Researcher: The target is a nuclear transport factor 2 family protein from Steroidobacteraceae: MQGNSQISAVVDRYFEGLYKGDVDLLRSVFHPQAQLFGEVRGKPYHNTLDGYLTAVAGRPSPHAKAEPFEMQLLSVEVVNQVASVRARCPMLGLIYIDFLSLANDGTGWRIVNKTFTHVDA

The starting design is an 81-residue minibinder: NPPRPTADEIRRLLREFARRYYRYEERRRREGEGGSAEEAAAELAELRRERRRLVRLARQLDGDESREVLREIANVLTPHN

A model of the two together, with the target as the first chain:
Amino acid sequence: MQGNSQISAVVDRYFEGLYKGDVDLLRSVFHPQAQLFGEVRGKPYHNTLDGYLTAVAGRPSPHAKAEPFEMQLLSVEVVNQVASVRARCPMLGLIYIDFLSLANDGTGWRIVNKTFTHVDA
Amino acid sequence: NPPRPTADEIRRLLREFARRYYRYEERRRREGEGGSAEEAAAELAELRRERRRLVRLARQLDGDESREVLREIANVLTPHN
Repeated sequence: MQGNSQISAVVDRYFEGLYKGDVDLLRSVFHPQAQLFGEVRGKPYHNTLDGYLTAVAGRPSPHAKAEPFEMQLLSVEVVNQVASVRARCPMLGLIYIDFLSLANDGTGWRIVNKTFTHVDA
Repeated sequence: NPPRPTADEIRRLLREFARRYYRYEERRRREGEGGSAEEAAAELAELRRERRRLVRLARQLDGDESREVLREIANVLTPHN
């Protein structure tokens, strides 16, 4: 029961971090060893958390660009101490679809993998 | 001879490179065709030189770390959430 609401709380902080470009907030919801995989405009993407946060810190955030906040949690599946989340994140000119894997190792729920693509409106 | 930078120092330089690039792009967008083409070309050339410098520095890192930072350089301007 409460695992689903704990996951939603982590995802809400993730969305706030994306929207504000808040590197500290994003780092707090990711596992330090998290991997990011995906595709953007047909090209494979792979980064570590440090590389991802370097890119976030270097670009204008959606908030800085006065974009509306339109991030949406689409689904949550929880089995014991692992979870899978889908999210829709319209931002910075694209509509991203995230597949997030989360785990709780006793110190809290953290995103251990972000796999993403983008779709047309 | 100056000490070789760490991965963290390269990431700091990469972050600053990205900030400079996005400021350059925003200026180009705002100015359109009314801006100085010579100044824009010079600034883009400096950005490209800095990117090449960061690649050279990353190649000096040990094995796995070098590959990781080179990937970060390649991705720093890639759209993502």

Where do they meet?

Modeller: The binder's first and third helices lie against the target's helical stretch from Asp50 to Gly58 and the neighbouring strand around Tyr45 to Thr48. The binder's tail reaches toward target Tyr96, Asp98 and Lys114. All the structures and outcomes here are computed, and none has been measured in an experiment.

Researcher: Binder Arg15, in the first helix, rests against target Ala57. What happens to binding in the Arg15 to His variant?

Modeller: It likely goes down. His15 still touches Ala57, but binder Arg19 loses its hydrogen bonds to the backbone of target Ala57 and Gly58. The ring may fit awkwardly here and disturb the next helical turn.

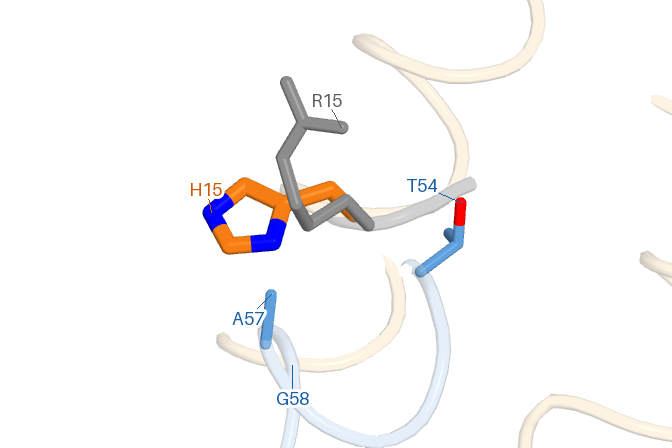
Binder Arg15 to His, with the old side chain in gray, the new one in orange, and target Thr54, Ala57 and Gly58 in blue. Each close-up shows one of several predicted models, with close polar atoms joined by dashes; the text counts only contacts that most of the models share.

Researcher: Next door, binder Leu14 packs against target Thr54. Does the Leu14 to Phe variant bind more tightly than the current lead, still the starting design?

Modeller: No, it is predicted to bind far less tightly. No reliable bound arrangement emerges, so there are no new contacts to interpret. The aromatic ring may be too bulky for this spot.

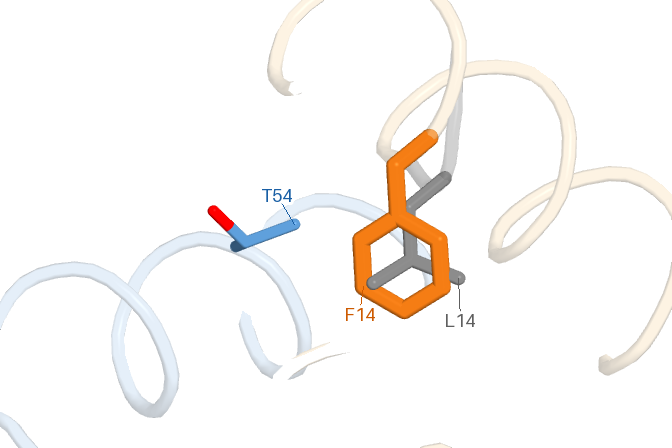
Binder Leu14 to Phe, beside target Thr54.

Researcher: Binder Arg67, in the third helix, has no lasting contact with the target. Is the Arg67 to Glu variant worse at binding than the current lead?

Modeller: No, they're predicted to be comparable. Glu67 doesn't engage the target either, which probably explains why reversing the charge matters so little. Arg67 stays.

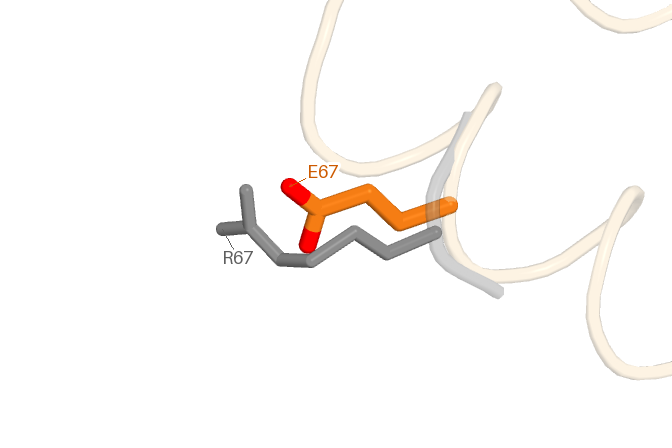
Binder Arg67 to Glu, with no target residue near enough to show.

Researcher: In the same helix, binder Glu72 hydrogen-bonds to target Thr48 and lies against Gly51. What does Glu72 to Val do to binding?

Modeller: It likely goes up, and this variant becomes the current lead. Val72 gives up the hydrogen bond, keeps the Gly51 contact and adds one with target Thr54. A compact nonpolar group probably suits the exposed glycine and the threonine methyl better than a carboxylate, which is costly to pull out of water.

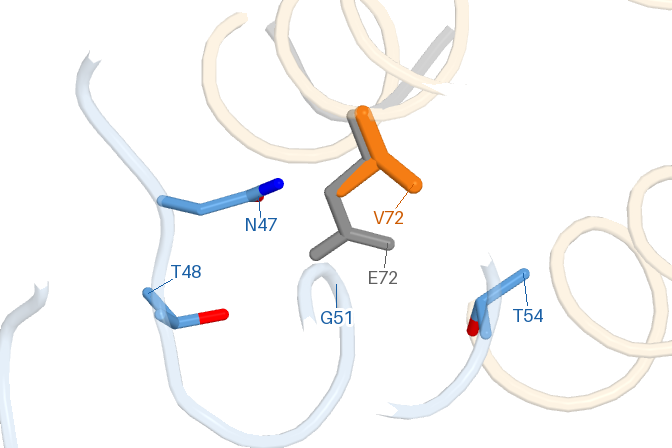
Binder Glu72 to Val, near target Thr48, Gly51 and Thr54.

Researcher: Binder Thr78, in the tail, touches target Val40. Does Thr78 to Arg give tighter binding than the current lead?

Modeller: Yes, the prediction is tighter, and Arg78 is carried forward with Val72. It leaves Val40, lies against target Tyr45 and hydrogen-bonds to the backbone of Lys43 and Pro44. Arginine's length and multiple hydrogen-bond donors seem well matched to the carbonyl oxygens along that strand.

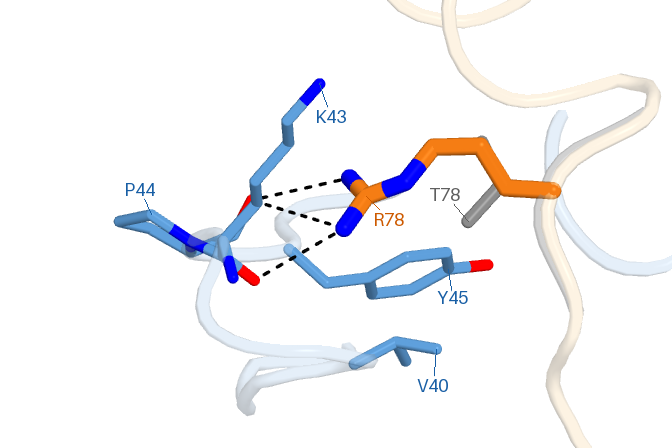
Binder Thr78 to Arg, alongside target Val40, Lys43, Pro44 and Tyr45.

Researcher: Binder Tyr22, in the first helix, covers target Gly58, Arg59 and Pro60. Is the Tyr22 to Phe variant a weaker binder than the current lead?

Modeller: No, the two are expected to be comparable. Phe22 loses the Gly58 contact but still covers Arg59 and Pro60, suggesting that the ring does the work and the hydroxyl adds little. The lead keeps Tyr22.

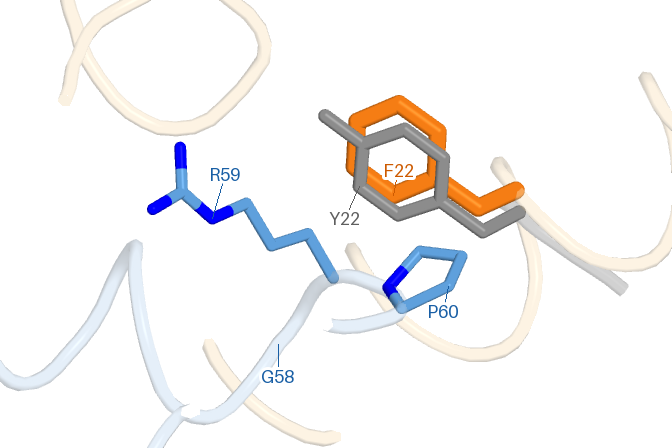
Binder Tyr22 to Phe, against target Gly58, Arg59 and Pro60.

Researcher: Binder Asn75, in the third helix, touches target Tyr45 and hydrogen-bonds to the His46 backbone. What happens to binding with Asn75 to Leu?

Modeller: It likely stays put. Leu75 packs against target Tyr45 and Asn47 without that hydrogen bond, and binder Arg78 slips off Tyr45. The added nonpolar contact may roughly offset the losses. Asn75 remains.

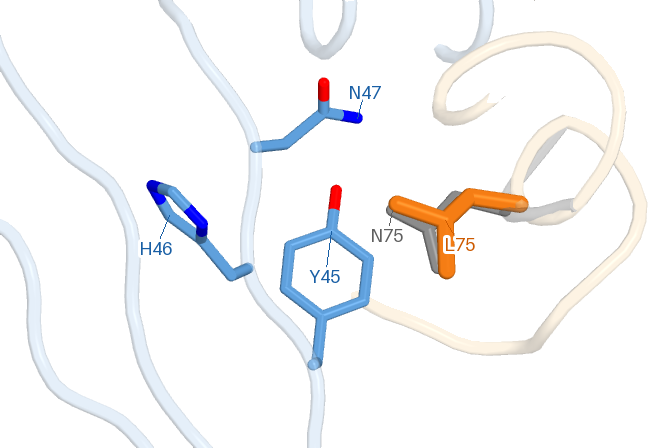
Binder Asn75 to Leu, beside target Tyr45, His46 and Asn47.

Researcher: Binder Ala18, in the first helix, sits against target Gly58. Does the Ala18 to Met variant bind more tightly than the current lead?

Modeller: No, far less tightly in the predictions. Met18 touches target Ala55 as well as Gly58, but binder Arg19 loses its hold on Ala57 and Gly58. Alanine facing glycine lets two helices approach closely, and a longer side chain probably wedges them apart.

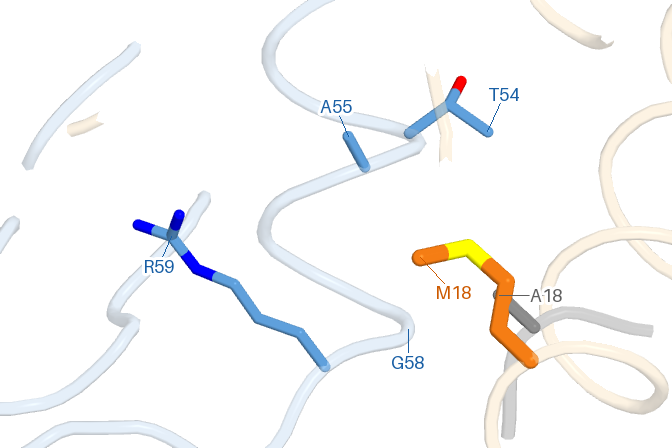
Binder Ala18 to Met, near target Thr54, Ala55 and Gly58.

Researcher: The binder's last residue, Asn81, hydrogen-bonds to target Tyr52 and Lys114 through its backbone, and to Asp98 and Lys114 through its side chain. It also touches Met91 and Tyr96. Is Asn81 to Gln worse for binding than the current lead?

Modeller: Yes, it is predicted to be far worse. Gln81 keeps the packing and the backbone bond to Lys114 but loses the other hydrogen bonds. Binder His80 also leaves target Phe116 and presses against Arg59. One extra methylene seems to put the amide out of register with its partners.

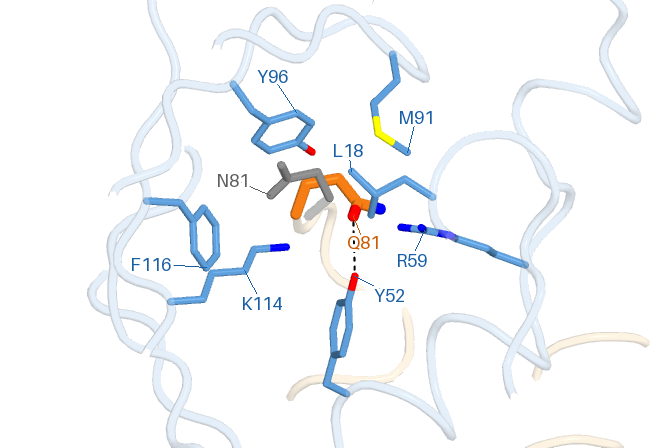
Binder Asn81 to Gln, among target Tyr52, Met91, Tyr96, Lys114 and Phe116.

Researcher: Back to binder Ala18, facing target Gly58. What happens to binding in the Ala18 to Gln variant?

Modeller: It likely drops a long way. Gln18 still touches Gly58 and gains a hydrogen bond to the target's Thr54 backbone. However, binder Arg11 loses target Asp50, and binder Arg15 loses Thr54 and Ala57. With both methionine and glutamine faring badly, size looks like the problem, whatever the polarity.

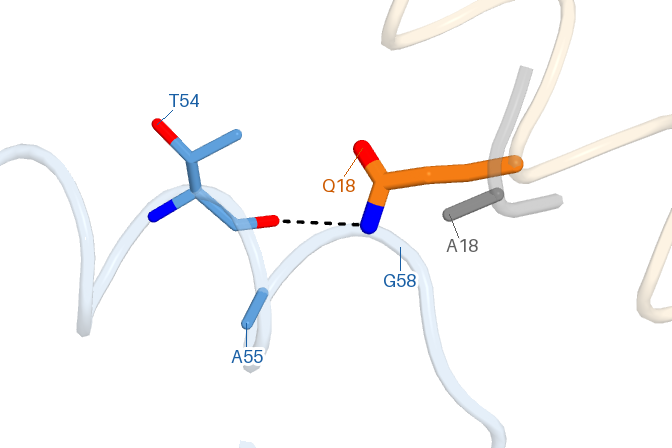
Binder Ala18 to Gln, near target Thr54, Ala55 and Gly58.

Researcher: Binder Arg19 hydrogen-bonds to the target's Ala57 backbone, packs against Gly58 and shares a backbone-to-backbone hydrogen bond with it. Does Arg19 to Leu bind more tightly than the current lead?

Modeller: No, less tightly, according to the model. Leu19 keeps both Gly58 interactions but loses the bond to Ala57. A branched, nonpolar side chain may be a poor match for the end of the target's helix, where free carbonyls tend to favor positive charge.

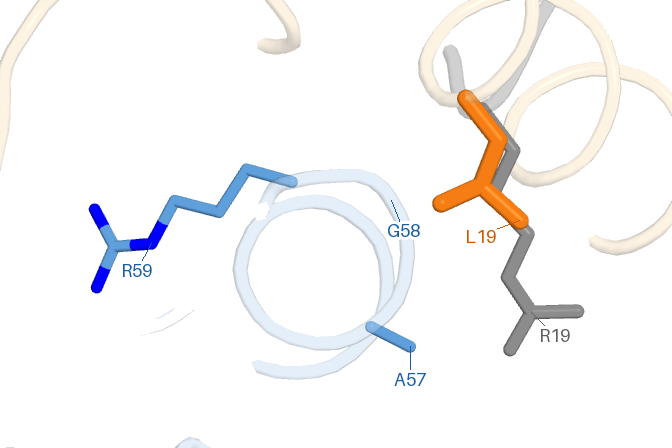
Binder Arg19 to Leu, beside target Ala57, Gly58 and Arg59.

Researcher: Binder Glu68, in the third helix, touches target Thr48 and hydrogen-bonds to it. Is the Glu68 to Pro variant worse at binding than the current lead?

Modeller: Yes, far worse by prediction. Pro68 has no stable target contact, and binder Asn75 shifts from target Tyr45 to Asn47. Proline lacks the backbone hydrogen that helices rely on, so distortion may compound the loss of Thr48. This variant can't separate the two effects.

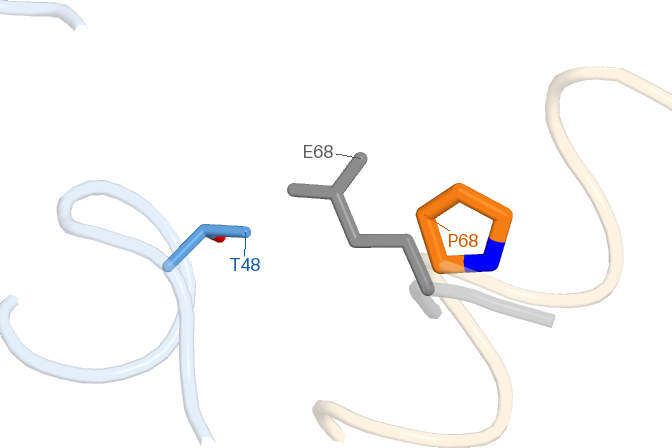
Binder Glu68 to Pro, near target Thr48.

Researcher: One turn along, binder Arg71 lies against target His46 and hydrogen-bonds to it. How does binding respond to Arg71 to Phe?

Modeller: It likely goes down. Phe71 packs against target His46 and Asn47 but cannot make that bond, and binder Glu68 loses target Thr48. Contacts shift elsewhere too: binder Arg11 gains a salt bridge with target Asp50, while binder Arg78 comes near the like-charged target Lys43. The lost polar links to the strand are a plausible cause.

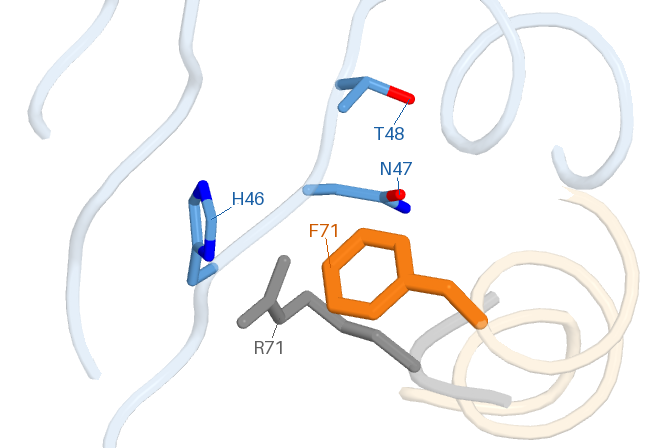
Binder Arg71 to Phe, beside target His46, Asn47 and Thr48.

Researcher: Binder Arg78 holds the backbone of target Lys43 and Pro44 and rests on Tyr45. Does the Arg78 to His variant bind more tightly than the current lead?

Modeller: No, it is expected to bind far less tightly. His78 touches target Val40, Lys43 and Tyr45, and bonds to the Lys43 backbone but no longer to Pro44. Binder His80 also leaves target Ala55 and packs against Arg59. The shorter, stiffer side chain apparently cannot span both backbone sites and may unsettle the tail.

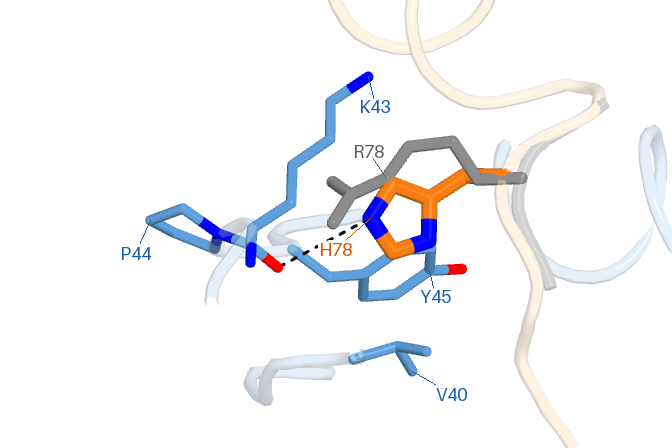
Binder Arg78 to His, alongside target Val40, Lys43, Pro44 and Tyr45.

Researcher: Return to binder Arg19, with its links to target Ala57 and Gly58. Is Arg19 to Lys worse for binding than the current lead?

Modeller: No, they're comparable in the predictions, and Arg19 stays. Like leucine, Lys19 keeps the Gly58 interactions and loses the Ala57 bond, while binder Arg15 also loses target Thr54. So the missing bond alone doesn't explain leucine's result. A long, positively charged side chain may be what counts.

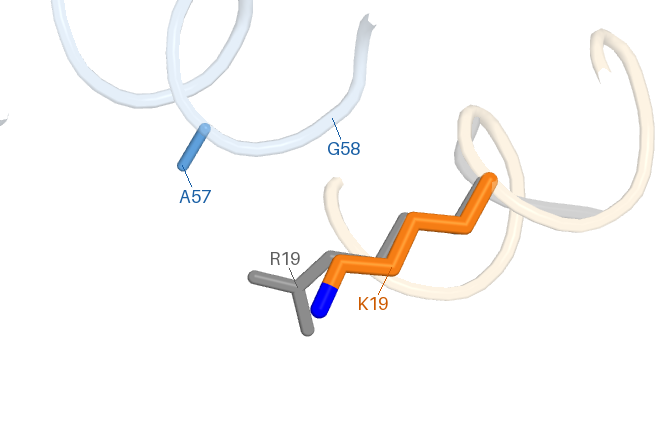
Binder Arg19 to Lys, beside target Ala57 and Gly58.

Researcher: Binder Arg11, early in the first helix, rests against target Asp50. What happens to binding in the Arg11 to Leu variant?

Modeller: It likely stays put. Leu11 only grazes target Asp50 and Thr54, and binder Arg15 and Val72 both lose touch with Thr54. The contacts don't explain why this costs so little, though Arg11 had no salt bridge to give up. The lead is unchanged.

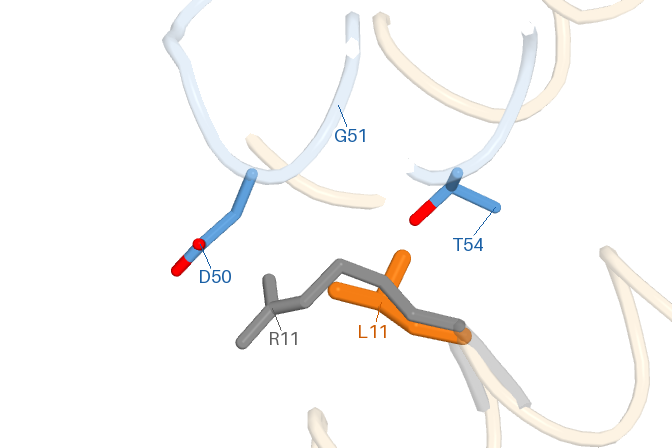
Binder Arg11 to Leu, near target Asp50, Gly51 and Thr54.

Researcher: In the current lead, binder Arg15 lies against target Thr54 and Ala57. Does the Arg15 to Val variant bind more tightly?

Modeller: Yes, more tightly by prediction, so it becomes the current lead. Val15 touches the same two residues, so the contacts alone don't account for the gain. A small nonpolar side chain may fit their methyl groups better than flexible arginine or histidine's polar ring.

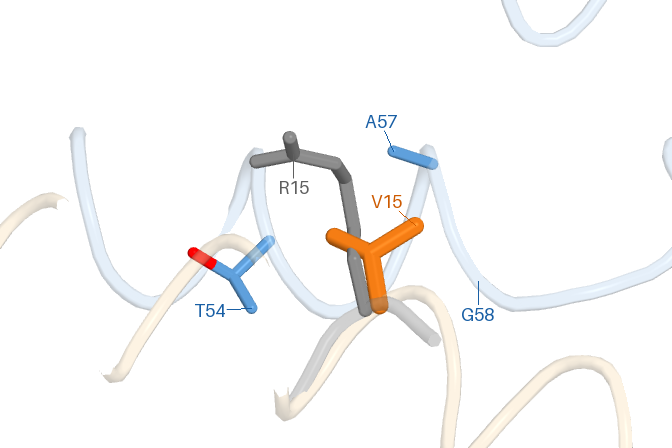
Binder Arg15 to Val, against target Thr54, Ala57 and Gly58.

Researcher: Binder Glu26, further along the first helix, makes no persistent contact with the target. Is the Glu26 to Asp variant worse at binding than the current lead?

Modeller: No, they're predicted to be comparable. Asp26 also stays clear of the target and has the same charge, so the interface probably feels little difference. Glu26 is kept.

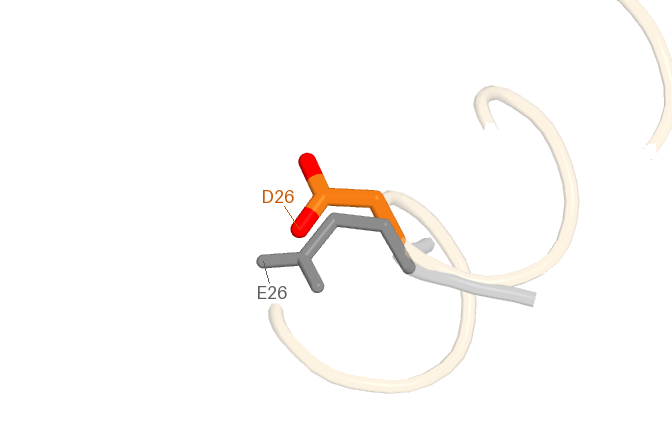
Binder Glu26 to Asp, with no target residue near enough to show.

Researcher: Which design comes out best overall?

Modeller: The one combining Glu72 to Val, Thr78 to Arg and Arg15 to Val. It is predicted to bind far better than the starting design, with a confidently modelled interface.

Its sequence is: NPPRPTADEIRRLLVEFARRYYRYEERRRREGEGGSAEEAAAELAELRRERRRLVRLARQLDGDESREVLRVIANVLRPHN

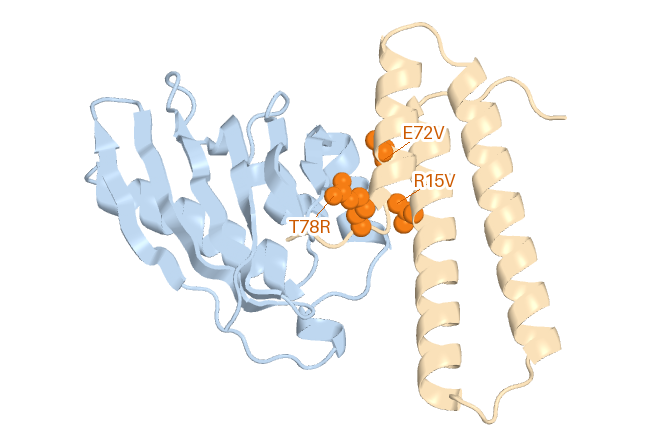
The whole final complex, with the target in pale blue, the binder in pale orange and the changed side chains as orange spheres.

Researcher: So what does this target want from a binder?

Modeller: Against the target's helix, the predictions favor compact nonpolar side chains: valine at binder positions 15 and 72, around target Gly51, Thr54 and Ala57, and alanine at 18, facing Gly58. At the end of that helix, arginine or lysine suits binder position 19, and tyrosine or phenylalanine at 22 covers target Arg59 and Pro60.

Along the target's strand, they favor hydrogen bonding, with binder Glu68 reaching Thr48, Arg71 reaching His46, and Arg78 reaching the Lys43 and Pro44 backbone. In the tail, binder Asn81 appears to have just the reach for target Asp98 and Lys114. Binder His80 is extensively engaged too, although no variant probes it. Binder positions 11, 26, 67 and 75 tolerate the substitutions tried.

The predictions argue against extra bulk at binder positions 14 and 18, histidine at 15 or 78, leucine at 19, proline at 68, phenylalanine at 71 and a longer amide at 81. Here, an added contact can come at the price of unseating its neighbours.